Biochemist: What surface does this nanobody cover on its target, a PIN domain-containing protein from Cyanophyceae?

The target sequence is: MKPVFADASYWIALFNRNDDLHAIAAELHRSIEAQNTRIITREMVLTEFLNFFTQAVGRTRQQAANSAMETRQYPNITVIPQTTELFDRALNLYTQRPDKQWSLTDCSSFVLMQDLEIQAALTHDKHFEQAGFQVLMRKVTD

The starting nanobody is: QVQLQESGGGLVQPGGSLRLSCAASGTAISELVMGWYRQAPGKERELVASIDPNGFTNYAESVEGRFTISRDNVKNTLYLQMNSLKPEDTAMYYCRDVLYNSWGQGTQVTVSS

A model of the two together, with the target as the first chain:
Amino acid sequence: MKPVFADASYWIALFNRNDDLHAIAAELHRSIEAQNTRIITREMVLTEFLNFFTQAVGRTRQQAANSAMETRQYPNITVIPQTTELFDRALNLYTQRPDKQWSLTDCSSFVLMQDLEIQAALTHDKHFEQAGFQVLMRKVTD
Amino acid sequence: QVQLQESGGGLVQPGGSLRLSCAASGTAISELVMGWYRQAPGKERELVASIDPNGFTNYAESVEGRFTISRDNVKNTLYLQMNSLKPEDTAMYYCRDVLYNSWGQGTQVTVSS
Repeated sequence: MKPVFADASYWIALFNRNDDLHAIAAELHRSIEAQNTRIITREMVLTEFLNFFTQAVGRTRQQAANSAMETRQYPNITVIPQTTELFDRALNLYTQRPDKQWSLTDCSSFVLMQDLEIQAALTHDKHFEQAGFQVLMRKVTD
Repeated sequence: QVQLQESGGGLVQPGGSLRLSCAASGTAISELVMGWYRQAPGKERELVASIDPNGFTNYAESVEGRFTISRDNVKNTLYLQMNSLKPEDTAMYYCRDVLYNSWGQGTQVTVSS
């Protein structure tokens, strides 16, 4: 089965039931589990997920941390470690595209997806579409 | 720093088989995202197959069902079993550590009648 890349917007939406995209993320999660779809994600992505909950305290903050730790344990999820090599390659892309509003995290994700020919991402972020990837977290409207 | 050395390329007739090997040193390949890439003359380098630390494999559509990526963690060696070879499989084949972006020097595979 073809793997998909998971961005921070997917993890945030899946964890936070009040997120506008929670219903879409939950539906995608069920489909992924039913098909045993392989998910590729990055430590930098999990960093953004946890940083999103910086202002949360107590139980919510702890639950976000537990979810990030559990992500490393799921058999269908591979968390790609952060390395200086990947940072430098992402930074090179970042400097080559001053015309884009792509974060360094976006660039690192794009580099990895190109290396592994991953064509689709669990994200709401339009930057993935700008980079030529399919964005899977879209609201269906008639 | 991982060092990668490919072997096993050669000339083969259509329908034949080859097994490529990539001997690695310096770092355990079981902890890496490893891939085989190929480049035909005048074309861009493309992914053929990959294997991640969890053992999950991915294949280019053009080779799925004919090629098998595998590894031997004791010998620290990556393999590509290539069956039912076609002239369009002719290329220089490269072993790569995707995580640290290390490449071997390549081994030539030529499929010709």

Structural biologist: It covers strand residues I40 and I77 to I80 of the target, neighboring loops, and helical residues including R89, D115 and L116. Numbering is sequential along each chain, without an antibody scheme. All structures and outcomes here are computed rather than measured, so real binding may differ.

Biochemist: What does D52L do in the binder's CDR2?

Structural biologist: D52 rests against target T78 and hydrogen-bonds to it. The mutant is expected to be a much stronger binder and becomes the parent for further swaps. Leucine touches target I40 and T78, probably suiting this partly nonpolar patch better than a charge does. Binder T57 gains a backbone hydrogen bond to target R38, while binder N54 loses its bond to target I77.

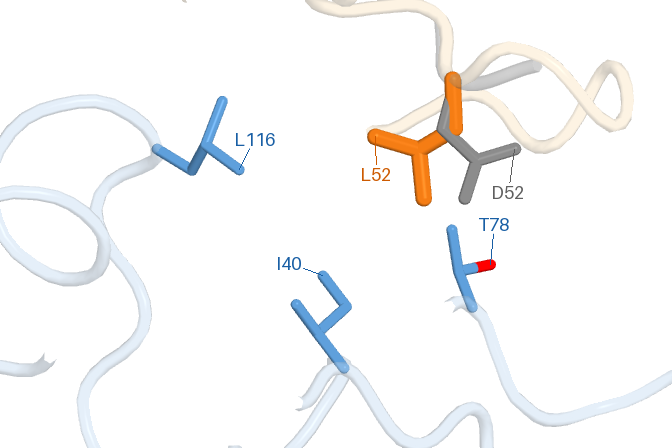
D52L beside target I40, T78 and L116, with the old side chain gray, the new one orange and target residues blue. Only one of the repeated predictions is pictured each time, with dashes for its possible hydrogen bonds; the text follows the consensus of the predictions, so the two can differ.

Biochemist: And S50L, also in CDR2?

Structural biologist: S50 only grazes target L116. The swap scores far below the parent and is dropped. Leucine settles against L116, which gains contact with binder V98 but loses binder V33. The added bulk may disturb the surrounding fit.

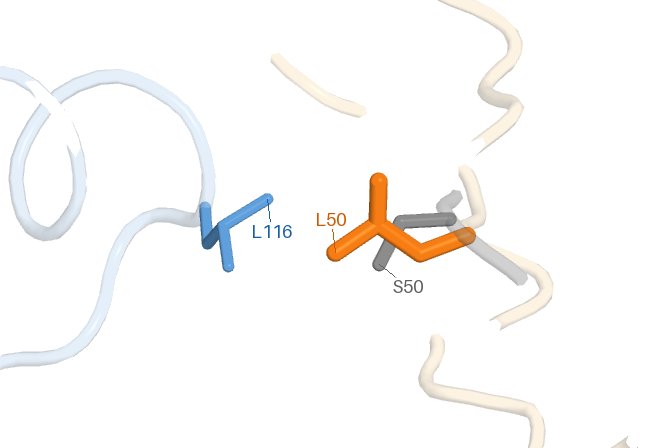
S50L beside target L116.

Biochemist: What about A28P in CDR1, together with P53N and T57I in CDR2?

Structural biologist: A28 and P53 have no lasting target contact, and the T57 backbone bonds to target R38. The calculation favors this mutant, making it the parent. P28 remains uninvolved, I57 keeps the bond, and N53 hydrogen-bonds to the target's V79 backbone. Binder L52 also reaches target L116, and binder N54 leans on target T78. The new bond plausibly helps, but no swap can be credited alone.

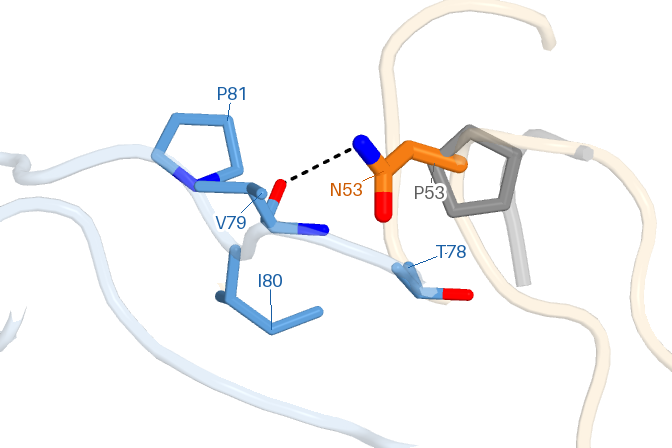
P53N near target T78, V79, I80 and P81.

Biochemist: How does R96S fare in CDR3?

Structural biologist: R96 lies against target D115 in a salt bridge, though near the similarly charged target R89. Serine is predicted to destabilize the complex greatly. It holds no steady contact, and binder V98 loses D115 too. The bridge apparently outweighs any repulsion, and R96 stays.

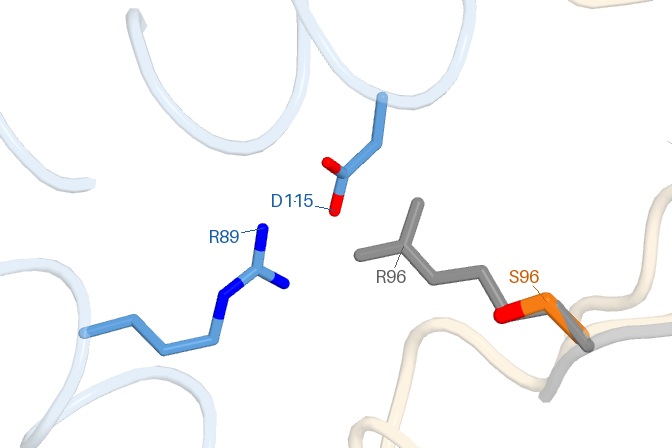
R96S with target R89 and D115.

Biochemist: What happens with S50G?

Structural biologist: This removes the side chain that brushes target L116. The mutant is expected to be a weaker binder. Glycine makes no stable contact, although binder V33 gains target I80. Given the leucine result, serine may be small enough to fit while keeping the backbone less flexible than glycine would.

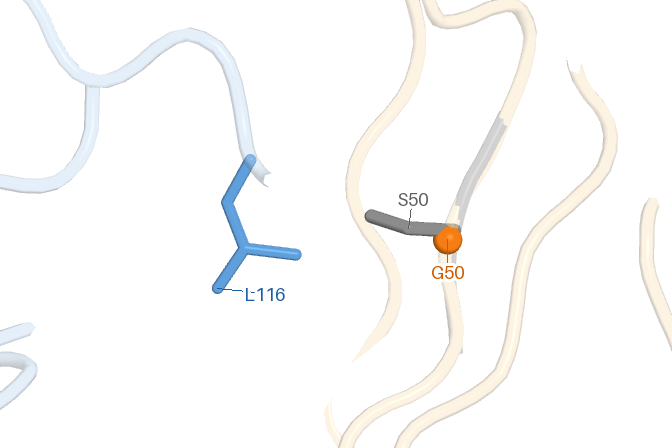
S50G next to target L116.

Biochemist: And L99A in CDR3?

Structural biologist: L99 sits against target P81, with its backbone hydrogen-bonded to target T83. Alanine is strongly disfavored by the calculation. The bond survives and binder V33 gains target I80, but the P81 contact disappears, suggesting that leucine's nonpolar reach matters.

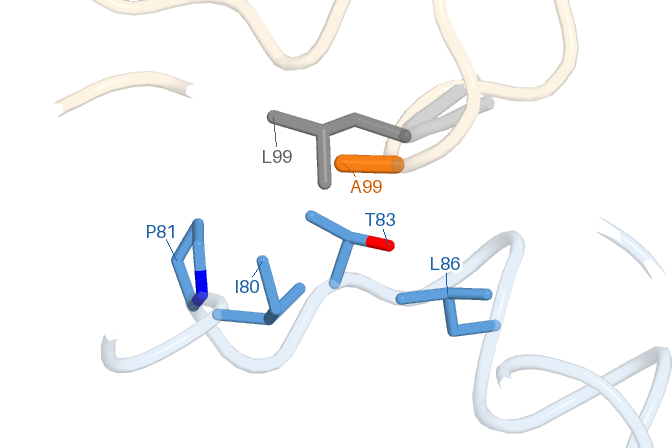
L99A among target I80, P81, T83 and L86.

Biochemist: What does F56Y do in CDR2?

Structural biologist: F56 contacts target R38, P75 and N76. The mutant scores about level with the parent, which is retained. Tyrosine contacts target P3 and R38, while binder I57 loses its bond to R38. This area seems to accommodate either ring.

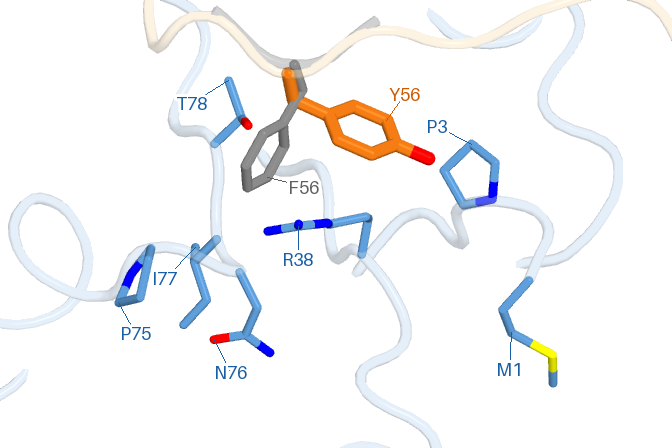
F56Y near target P3, R38, P75 and N76.

Biochemist: Suppose I57E, R96A and L99F come together?

Structural biologist: The original residues supply the backbone bond to target R38, the bridge to target D115, and the contacts with target P81 and T83. The combination scores far below the parent. Its placement is too uncertain to describe new contacts. Losing the bridge could contribute, as R96S suggests, but the effects cannot be separated.

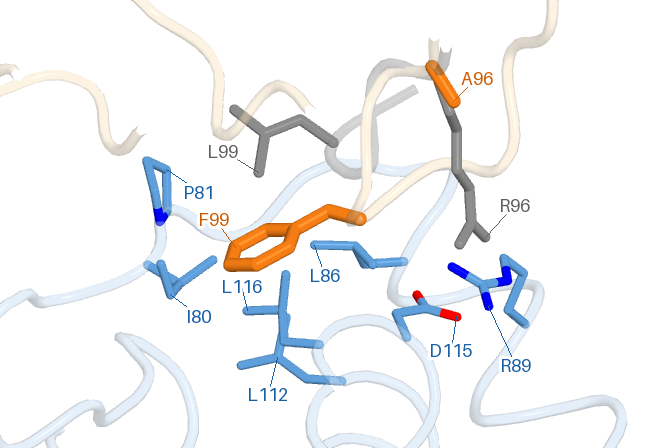
L99F and R96A laid onto the parent's pose, near target P81, R89 and D115.

Biochemist: And N54Y, F56R and N58D, all in CDR2?

Structural biologist: N54 touches and hydrogen-bonds to target T78, F56 meets target R38, P75 and N76, and N58 touches target P3. A much weaker binder is expected. Y54 merely skims target R72, R56 touches target P75 and bonds to the backbone there and at Y74, and D58 keeps P3. Binder I57 loses its R38 bond. The new bonds may not repay the losses at T78 and R38, though no single swap can be blamed.

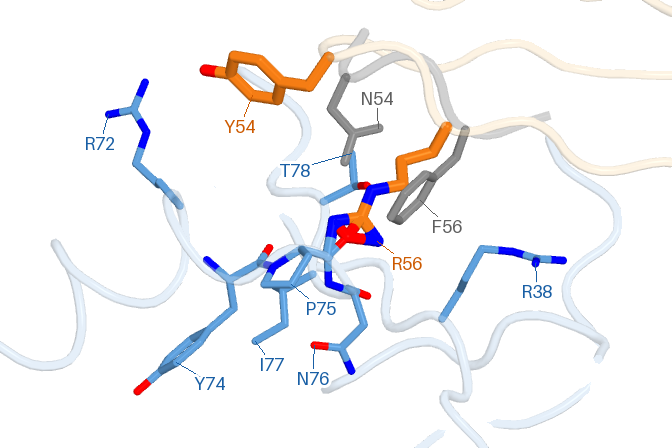
F56R and N54Y near target R38, R72, Y74, P75 and T78.

Biochemist: What does S50L do on the current parent?

Structural biologist: Serine still just brushes target L116. Again the calculation strongly disfavors leucine. It contacts L116, as does binder V98, but this time binder L52 loses that contact. Crowding is again a plausible reason.

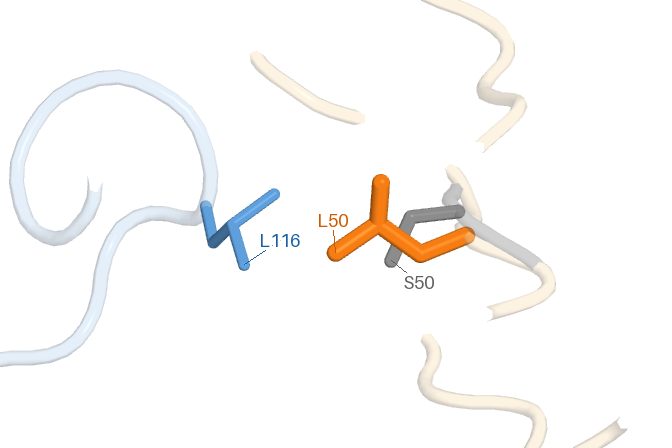
S50L and target L116.

Biochemist: How about N53W?

Structural biologist: N53 bonds to the backbone of target V79. Tryptophan is predicted to destabilize the complex. It spreads over target T78 to P81 but gives up that bond. Binder L52 loses target I40 and L116, and binder N54 no longer rests against T78. The ring probably costs more in polar pairing and neighboring contacts than it adds.

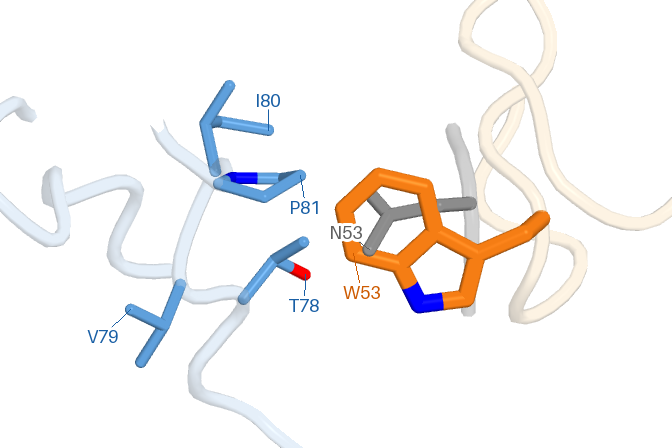
N53W along target T78, V79, I80 and P81.

Biochemist: And V98W in CDR3?

Structural biologist: V98 leans on target D115. This mutant scores far below the parent. W98 reaches target I80, L86, R89, V111, L112 and D115, with hydrogen bonds to R89 and D115. However, binder L52 loses target L116 and binder N58 loses target P3. The richer local contacts don't explain the result; perhaps the ring shifts the whole nanobody.

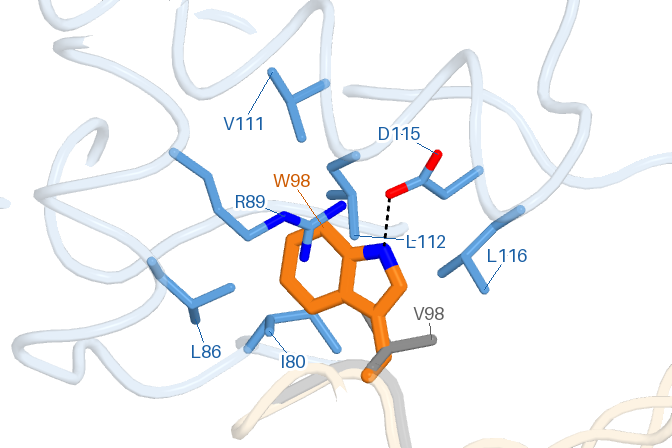
V98W among target I80, L86, R89, V111, L112 and D115.

Biochemist: What about L99P?

Structural biologist: Leucine provides the contact with target P81 and the backbone bond to target T83. The mutant is expected to be a far weaker binder. Proline keeps both and adds target I80, while binder V33 and V98 gain contacts. Yet CDR2 loses its bond to target V79 and close contacts with target T78 and L116. Proline's rigid backbone may reshape CDR3 at CDR2's expense.

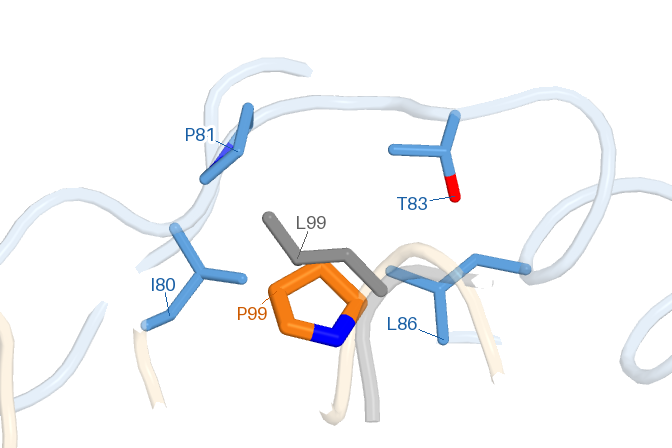
L99P beside target I80, P81, T83 and L86.

Biochemist: And its neighbor, with Y100V?

Structural biologist: Y100 lies against target T83. A large destabilization of the complex is predicted, so tyrosine stays. Valine only grazes target E85 and is probably too short to replace the ring against T83.

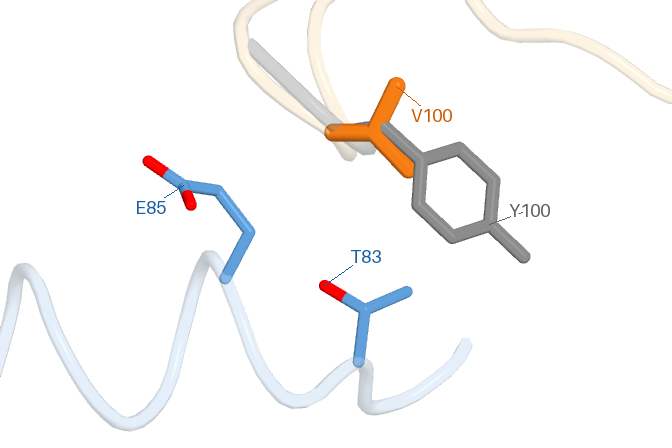
Y100V with target T83 and E85.

Biochemist: What about L52Y?

Structural biologist: L52 touches target I40, T78 and L116. Tyrosine scores above the parent and is carried forward. It keeps those contacts and adds target I80. Binder F56 gains target P3 and I40, although binder I57 loses its bond to target R38. The ring likely fills this largely nonpolar patch more completely.

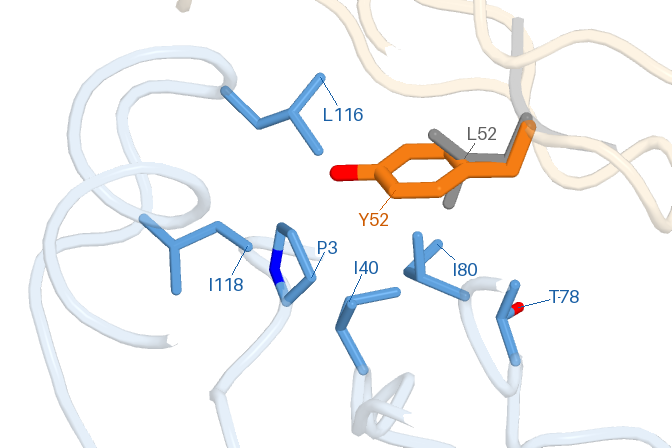
L52Y among target I40, T78, I80 and L116.

Biochemist: And V33W in CDR1?

Structural biologist: V33 rests on target L116. The calculation heavily disfavors the swap. No reliable arrangement of the complex emerges, so new contacts are unknown, but tryptophan may be too large for this space.

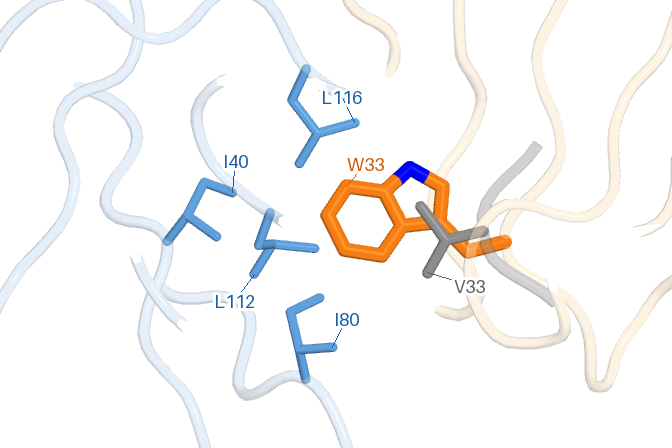
V33W near target I40, I80, L112 and L116.

Biochemist: How does L99Y fare?

Structural biologist: L99 still meets target P81 and bonds to target T83. The mutant scores far below the parent and is dropped. Tyrosine keeps both and adds target I80, and binder N54 bonds to the target's P75 backbone. But binder V33, Y52 and N53 lose target L116, I80 and V79, respectively. With alanine and proline also disfavored, leucine seems to offer enough reach without disturbing the other loops.

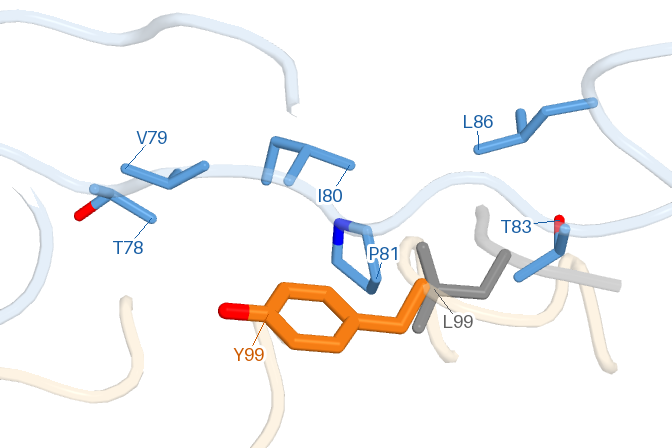
L99Y near target V79, I80, P81 and T83.

Biochemist: Which design comes out best overall?

Structural biologist: The one carrying A28P, D52Y, P53N and T57I. It is expected to be a much stronger binder than the start, and its interface is predicted with confidence.

Its sequence is: QVQLQESGGGLVQPGGSLRLSCAASGTPISELVMGWYRQAPGKERELVASIYNNGFINYAESVEGRFTISRDNVKNTLYLQMNSLKPEDTAMYYCRDVLYNSWGQGTQVTVSS

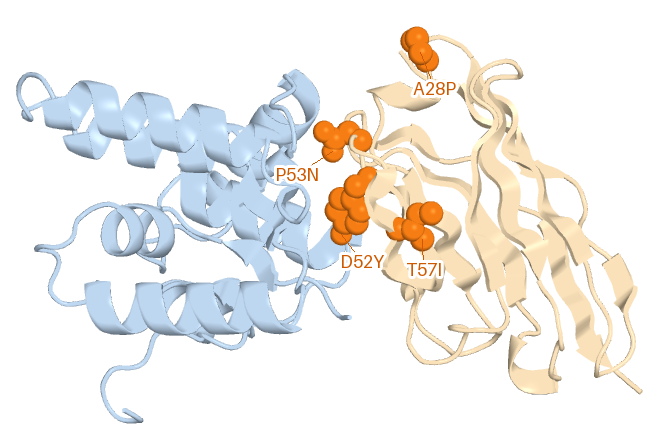
The whole final complex, with the target pale blue, the binder pale orange and side chains that differ from the start as orange spheres.

Biochemist: So what does this target want from a binder?

Structural biologist: In CDR2, the predictions favor a large uncharged side chain at 52, with tyrosine the best tried, against target I40, T78, I80 and L116. Beside it, asparagines at 53 and 54 hydrogen-bond along the target strand, and 56 accepts phenylalanine or tyrosine. In CDR3, they favor arginine at 96 for target D115, leucine at 99 for target P81, and tyrosine at 100 for target T83. Binder framework residues Y37 and L47 contact the target's D115 to E117 stretch, but their importance is untested.

The predictions also favor keeping serine at 50 and compact valines at 33 and 98. They argue against removing the salt bridge, shortening 99 or 100, putting proline or tyrosine at 99, or adding bulk at 33, 50, 53 or 98. On this surface, extra contact appears to pay only when the neighboring residues largely keep their own.